# Mutating a minibinder against a Ruegeria pyrophosphatase

The target is a putative manganese-dependent inorganic pyrophosphatase from Ruegeria, possibly just one domain of it.

Target sequence: MRVSDYMTRTVVSLTRDTEILRALHLMHEHDISNAPVVDEEGTLIGILSDRDCIRGVIQGTYHSEFAGLVSDFMSGEVETVGPDDGLIEATRRLMDLPHRLYPVVAGGDLVGVISRRDIISALTEKWQWSS

Starting binder sequence: MSEEEIKEGFEEFKKAVYELAKKDPKYKKVADKIFKNNPEMEKIFRIYIKRGVIDLDSVNRIFGISKEEMQIIIKFFEYYRKKQ

Modelled complex:
């Protein structure tokens, strides 16, 4: 069982230059709690949570209504996995992390994402529960 | 990847999308919406074929799409990729 067998290859992302209030609205309207952040060329540069957005909006309210950008509040140090990583070993690394979505990177390139839902699906597939 | 290959791929992407659109009126509505502005949709397509990434803000600014419409757009890209 490898990460690439269960990852999502089409990645929905945000860009670093999106205003933080707009990012919160987009994430809310699209039911997203975590999103990868990319530059203009589609290169992975961070991850943004709804919690990060809320922090940014609240700080903007206190500091003369200055709304920051996604790049101001995203996590720039992103835990990633490789597509050829064993799924069980990757899961062990990810269990204690705060995000529900983990970028999959090969050779510095974003090649997919794997969610806790993807991991659950893989594990339940291994155990035959059907009658 | 040459400019010519990208343009040919975009035309193939449009054809694949309209194949799906024949099966479902909701897909037809979304397809018509996104292809009203070919230059902007081609820019989104370019990033997708290079990186597999769809920027939510760019798509929403250009087309004003709902969560359901975004899921349909994702299906369009995934269908195109499977045909390659």
């Amino acid at each position: 069982m490898r990460v690439s067998d269960y990852m999502t290859r089409t990645v929905v992302s945000l860009t670093r230059d999106t205003e933080i209030l707009r990012a919160l609205h987009l994430m809310h309207e699209h039911d997203i709690s975590n999103a990868p952040v990319v530059d203009e060329e589609g290169t992975l540069i961070g991850i943004l949570s709804d919690r990060d957005c809320i922090r940014g909006v609240i700080q903007g309210t206190y500091h003369s209504e200055f709304a920051g950008l996604v790049s101001d509040f995203m996590s720039g140090e992103v835990e990633t996995v490789g597509p050829d990583d064993g799924l069980i070993e990757a899961t062990r690394r990810l269990m204690d992390l705060p995000h529900r979505l983990y970028p999959v990177v090969a050779g510095g390139d974003l090649v997919g994402v794997i969610s806790r839902r993807d991991i659950i699906s893989a594990l339940t597939e291994k155990w035959q529960w059907s009658s | 990847m040459s400019e010519e290959e990208i343009k040919e791929g975009f035309e193939e992407f449009k054809k694949a999308v309209y194949e799906l659109a024949k099966k479902d009126p909701k897909y037809k509505k979304v397809a018509d919406k996104i292809f009203k502005n070919n230059p902007e949709m081609e820019k989104i397509f370019r990033i997708y074929i290079k990186r597999g990434v769809i920027d939510l803000d760019s798509v929403n600014r250009i087309f004003g799409i709902s969560k359901e419409e975004m899921q349909i757009i994702i299906k369009f890209f995934e269908y195109y990729r499977k045909k390659q």

All structures and binding changes here are computed predictions, not measurements.

## 1. R51K and L56H

Let's talk about R51K with L56H. The pair is predicted to hurt binding badly, leaving no reliable pose. In the starting binder, Arg51 forms a salt bridge with the target's Asp109, while Leu56 nestles against its Val12, Leu14, Leu26 and His30. Polar histidine may suit that largely greasy patch poorly, though either mutation could be responsible.

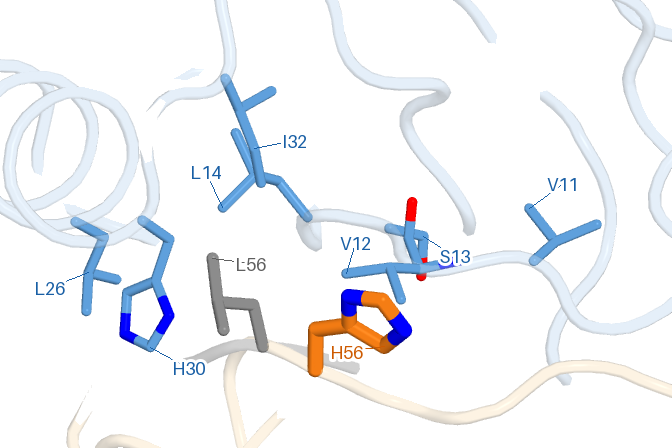
L56H overlaid on the earlier pose near target Val12, Leu14, Leu26 and His30, with the old side chain gray, the new one orange and target residues blue. These views use one predicted model apiece and draw its polar contacts as dashes; only those that persist from model to model count as bonds in the text.

## 2. D57A and R81A

Engineered into the running best, D57A and R81A sharply loosen predicted binding, and no trustworthy pose emerges. The binder's Asp57 hydrogen-bonds to target Thr18 and pairs with Arg22, and its Arg81 hydrogen-bonds to target Thr10. Alanine can do none of this, a plausible reason for the loss.

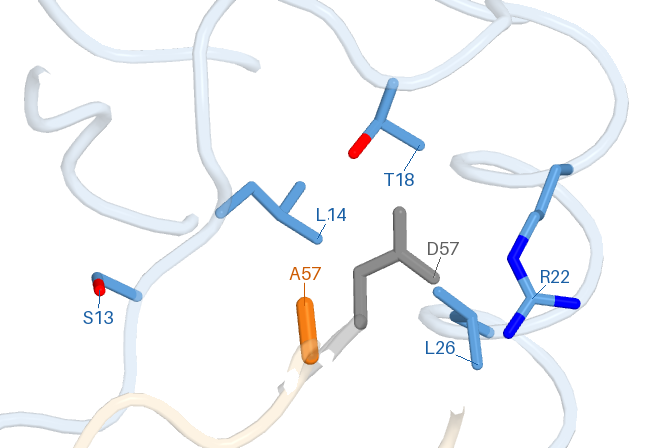
D57A overlaid on the earlier pose, near target Thr18, Arg22 and Leu26.

## 3. V53A and D57E

Consider V53A with D57E. Relative to the running best, predicted affinity is greatly lowered. Ala53, on the binder's strand, loses valine's contact with target Val38. Glu57 still touches target Leu26 but gives up the bonds to Thr18 and Arg22, suggesting that the right charge on a longer side chain is not enough.

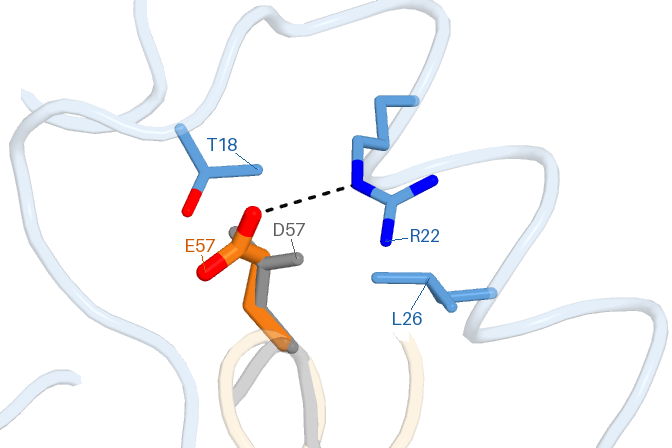
D57E with target Thr18, Arg22 and Leu26.

## 4. I47L, S66Y and K67N

I47L, S66Y and K67N together likely leave complex formation about as it was. The binder's Leu47 only grazes target Glu41, where isoleucine rested. Asn67 trades lysine's salt bridge to target Asp31 for a hydrogen bond from its own backbone to His30, and Tyr66 reaches target Glu29. Gains and losses may cancel, and the starting design stays.

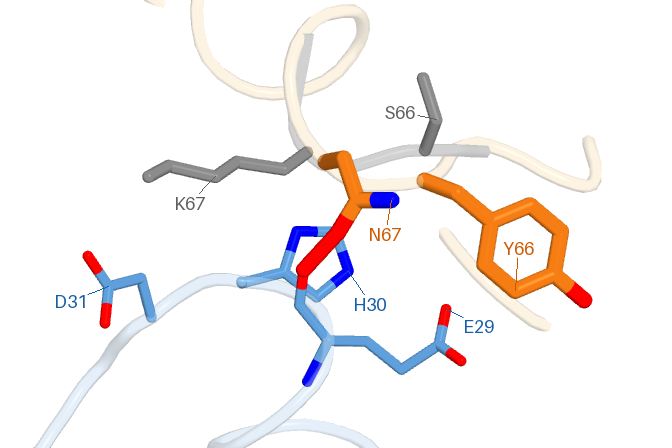
K67N and S66Y beside target Glu29, His30 and Asp31.

## 5. I47K, N60S and I74V

Should the binder carry I47K, N60S and I74V, its predicted affinity will hold roughly steady. Lys47 hydrogen-bonds to the backbone of target Asp39 instead of resting on Glu41. The smaller Ser60 eases off target Leu26, and Val74 keeps target Thr10 but loses Val12. These contacts seem negotiable, but the set is not kept.

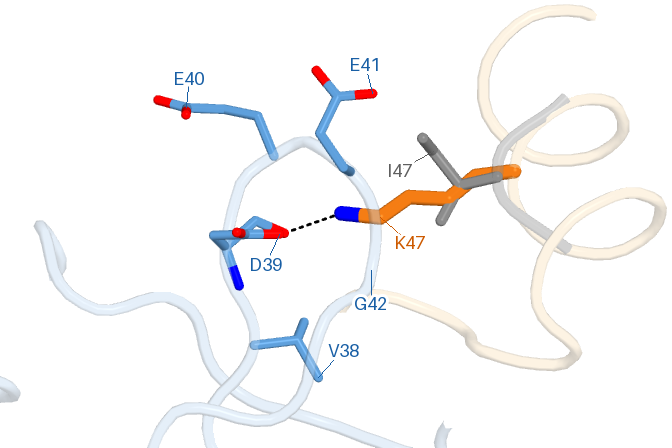
I47K beside the target stretch from Val38 to Gly42.

## 6. D57Q, N60K and E78D

Let's talk about D57Q, N60K and E78D. Together they do heavy damage to predicted binding, and the pose becomes uncertain. Glutamine removes the binder's negative charge beside target Arg22, while Lys60 adds a potentially repulsive positive one nearby. Shortening binder Glu78, which lay against target Thr10, could also contribute.

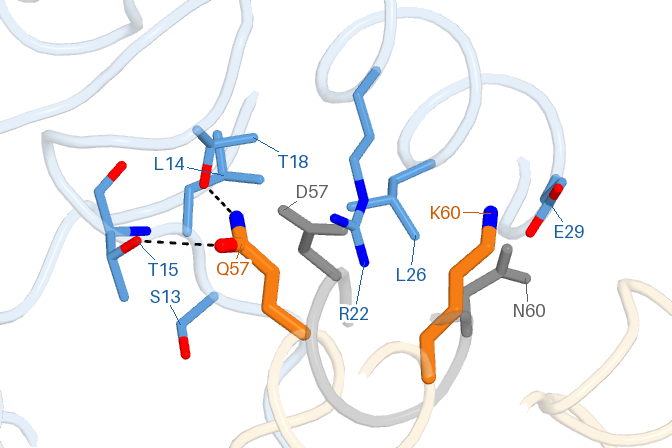
D57Q and N60K near target Thr18, Arg22 and Leu26.

## 7. I54R, D55E and R61W

Engineered into the running best, I54R, D55E and R61W greatly weaken modelled binding, with no dependable pose. The binder's Ile54 pairs backbone to backbone with target Val11 and Ser13, and its Asp55 touches Thr15. Longer side chains might disturb this strand pairing. Trp61 removes a positive charge near target Arg22 but adds considerable bulk.

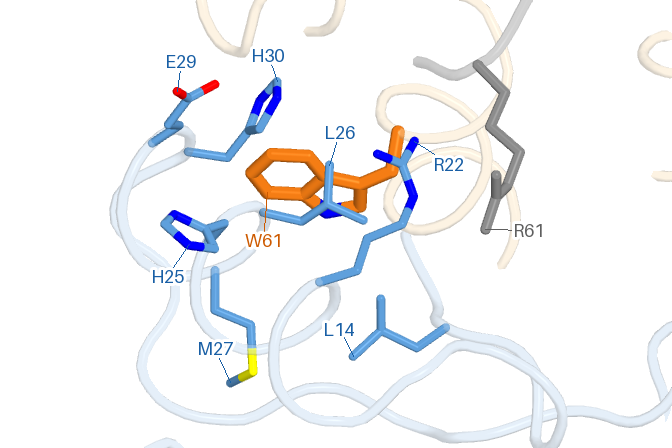
R61W overlaid on the earlier pose, near target Arg22, His25 and Leu26.

## 8. D55P

Consider D55P. The binder's predicted affinity is raised, and this variant becomes the running best. Proline itself hardly meets the target, but binder Asp57 shifts away from target Arg22 to contact Leu14 and hydrogen-bond to the backbone of Thr15. Binder Val53 also gains target Val11. Proline's rigid ring may set up the junction between strand and helix, outweighing lost contacts such as binder Leu56 with target Leu26.

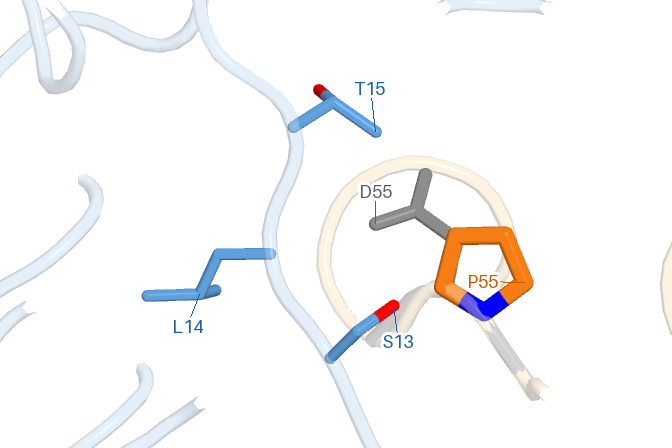
D55P beside target Ser13, Leu14 and Thr15.

## 9. D57T and K67Q

D57T with K67Q likely disfavors complex formation strongly. The binder's Thr57 keeps hydrogen bonds to target Thr15 and Thr18 but loses the one to Thr15's backbone. Gln67 drops the salt bridge to target Asp31. Since variant 4 tolerates losing that bridge, Asp57 looks the costlier loss.

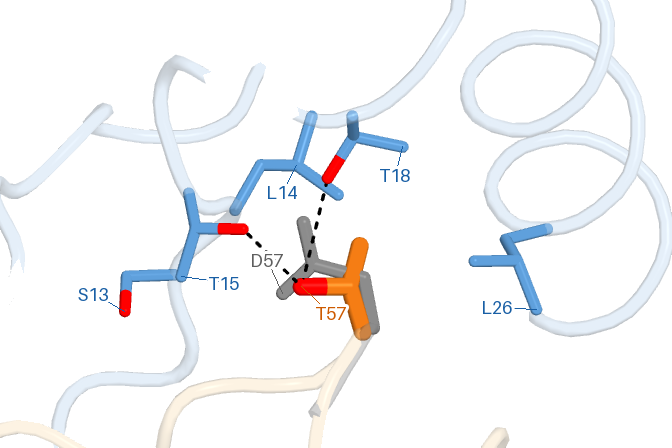
D57T among target Leu14, Thr15, Thr18 and Leu26.

## 10. I47K

Should the binder carry I47K alone, its predicted affinity will fall. Lys47 lies against target Glu40, which isoleucine only brushed, but forms no salt bridge. Binder Val53 loses target Val11, while other contacts appear, so the cause is unclear. The same mutation is tolerated in variant 5, suggesting that context matters.

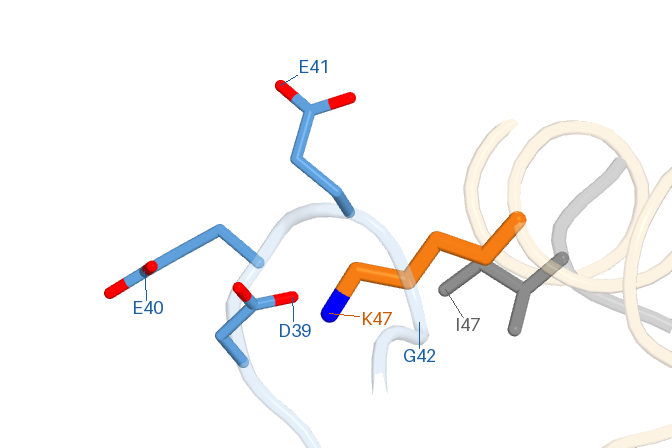
I47K near target Asp39, Glu40, Glu41 and Gly42.

## 11. V17A

Let's talk about V17A. It makes little difference to predicted binding and is not kept. Neither side chain at this position in the binder's first helix makes lasting contact with the target, which probably explains the indifference.

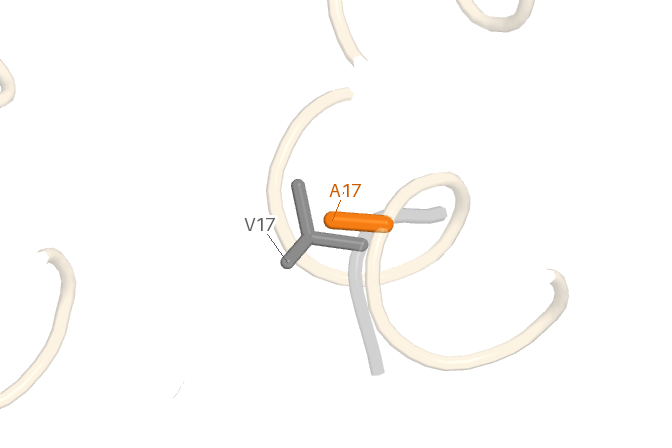
V17A, with no target residue close enough to draw.

## 12. K28L and I54V

Engineered into the running best, K28L and I54V tighten predicted binding, and both carry forward. Position 28, in the binder's second helix, stays clear of the interface. Val54 preserves the backbone bonds to target Val11 and Ser13 and lets go of Thr10, which binder Ile74 now touches. Valine suits strands and leucine suits helices, so either could help.

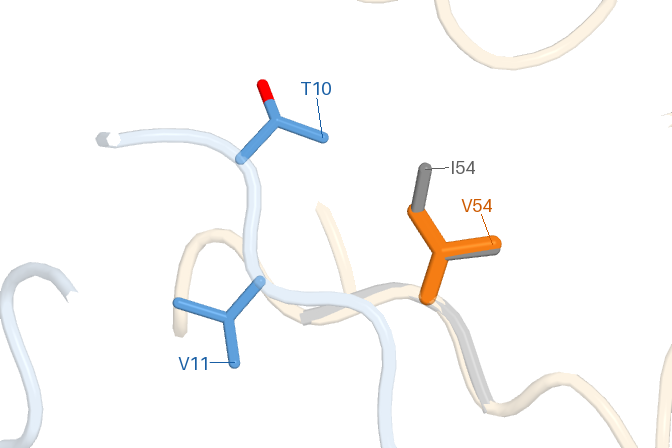
I54V beside target Thr10 and Val11.

## 13. I47V and R61L

Consider I47V with R61L. Predicted affinity drops far below that of the running best. Before and after, binder position 47 merely skims target Glu40 and Gly42, and position 61 skims target Arg22. The contacts do not explain this result.

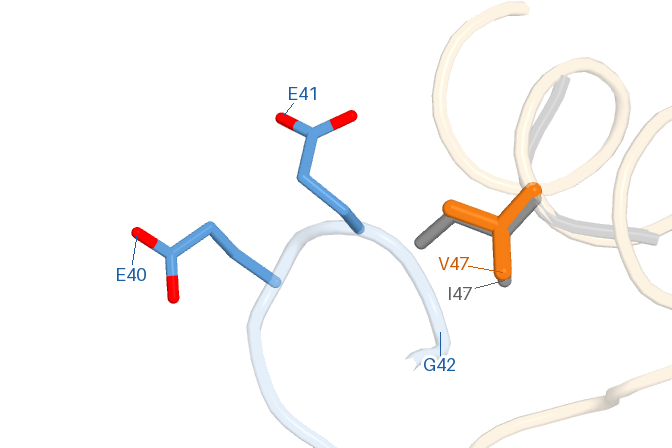
I47V near target Glu40, Glu41 and Gly42.

## 14. Y48L and S58Q

Y48L with S58Q likely works strongly against complex formation. The binder's Leu48 scarcely reaches target Thr10, where tyrosine's ring sat, although Gln58 gains contact with target Thr15. Binder Met70 and Glu78 also lose target Val12 and Thr10, respectively. The ring may help seat this side of the interface.

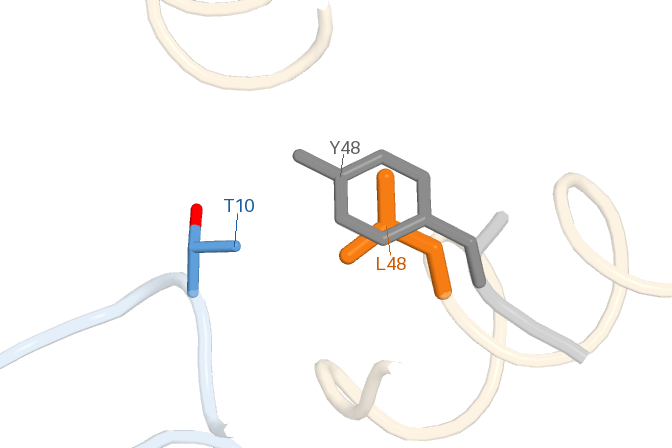
Y48L with target Thr10.

## 15. I47L, S58K and N60D

Should the binder carry I47L, S58K and N60D, its predicted affinity will rise, and all three join the running best. Leu47 settles against target Glu41, and Lys58 against target Thr15. Asp60 stays on target Leu26 but loses asparagine's hydrogen bond to Arg22. Its negative charge may still suit that arginine's neighborhood, but no mutation can be credited alone.

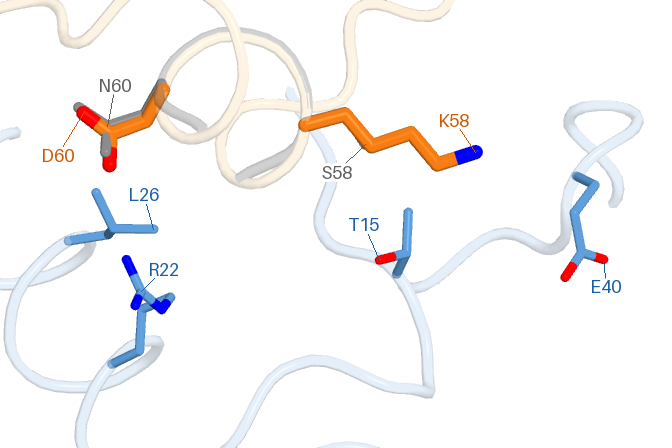
N60D and S58K with target Thr15, Arg22, Leu26 and Glu40.

## 16. I74Y

Let's talk about I74Y. It hurts predicted binding. The binder's Ile74 spans target Thr10 and Val12, whereas tyrosine keeps only Val12. As valine is tolerated in variant 5 with just one of these partners, the trouble may be the ring's bulk.

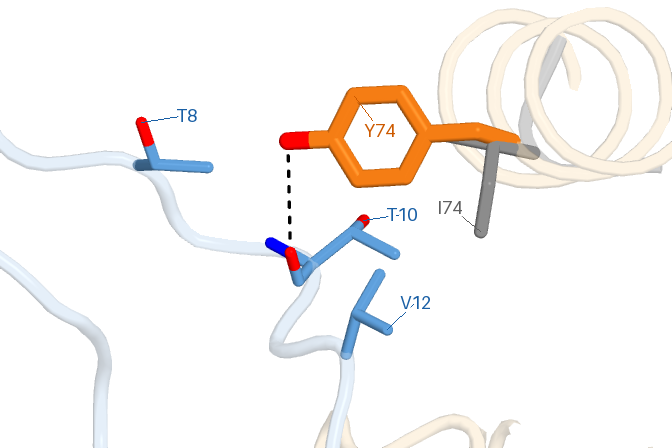
I74Y near target Thr8, Thr10 and Val12.

## 17. R51I

Engineered into the running best, R51I loosens predicted binding. The binder's Ile51 still touches target Gly42 but cannot make arginine's hydrogen bond to the backbone of Glu41. Binder Leu47 loses Glu41 too. A long hydrogen-bond donor appears to suit this acidic loop.

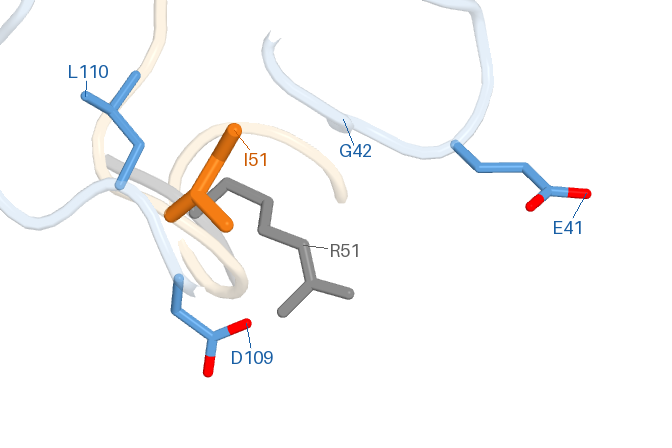
R51I among target Glu41, Gly42, Asp109 and Leu110.

## 18. Y48F and K83L

Consider Y48F with K83L. Predicted affinity is essentially unchanged, and neither is adopted. The binder's Phe48 loses the hydrogen bond to target Thr10 but still leans on it, while position 83 has no steady partner. Together with variant 14, this suggests that the ring matters more than its hydroxyl.

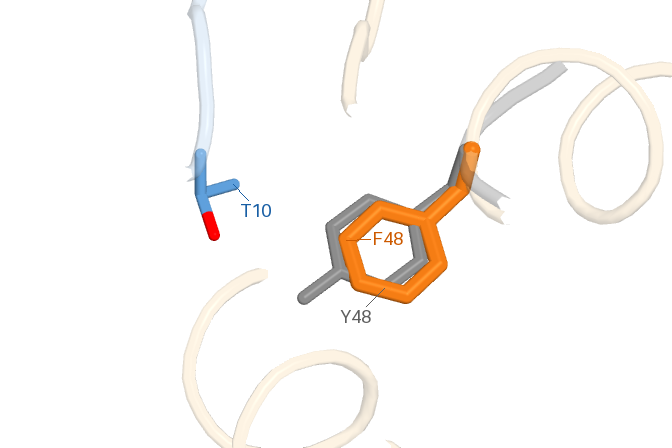
Y48F with target Thr10.

## 19. L56D, D57N and R81K

L56D, D57N and R81K likely disfavor complex formation severely, and no credible pose remains. Asp56 puts a charge where the binder's leucine met target His30. Asn57 replaces a hydrogen-bond-accepting oxygen with a donor group, which may upset the bonds to target Thr15 and Thr18. Lys81 shortens an arginine that lay against target Arg9. Their effects cannot be separated.

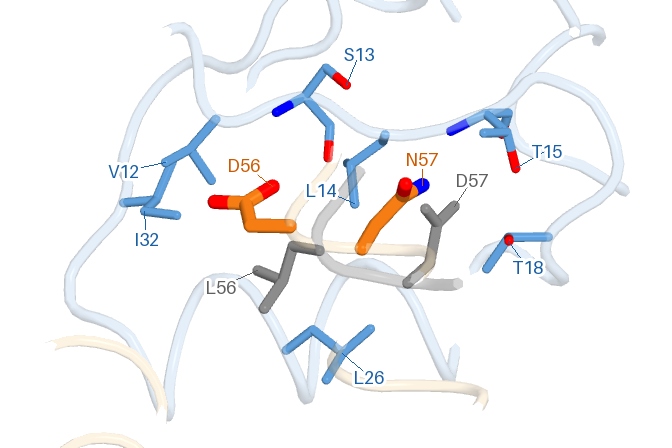
D57N and L56D overlaid on the earlier pose, near target Ser13, Leu14, Thr15 and Thr18.

## What this target wants

The overall best is variant 15, which carries K28L, I47L, I54V, D55P, S58K and N60D. Its modelled interface is confident, and it is predicted to bind far better than the starting design.

Final binder sequence: MSEEEIKEGFEEFKKAVYELAKKDPKYLKVADKIFKNNPEMEKIFRLYIKRGVVPLDKVDRIFGISKEEMQIIIKFFEYYRKKQ

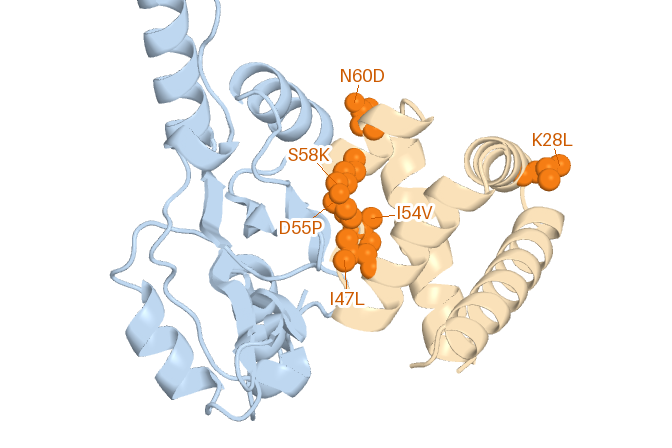
The final complex, with the target pale blue, the binder pale orange and side chains that differ from the start as orange spheres.

The predictions favor a binder whose Gly52, Val54 and Leu56 pair through their backbones with target Val11 and Ser13, with proline at 55. They favor a hydrophobic leucine at 56 against target His30, and aspartate at 57 bonding to target Thr15 and Thr18. Every variant replacing either residue fares far worse, though always alongside other mutations.

Around this core, they favor an aromatic ring at binder position 48 on target Thr10, arginine at 51 reaching the backbone of target Glu41, and a compact aliphatic side chain at 74 by target Thr10 and Val12. Leu47, Lys58 and Asp60 are favored as a set.

The predictions argue against tyrosine at binder position 74, isoleucine at 51 and, in the proline-bearing design, lysine at 47. Hydrophobic replacements for binder Arg61 also warrant caution: despite its like charge near target Arg22, both variants that remove it are predicted to bind far worse.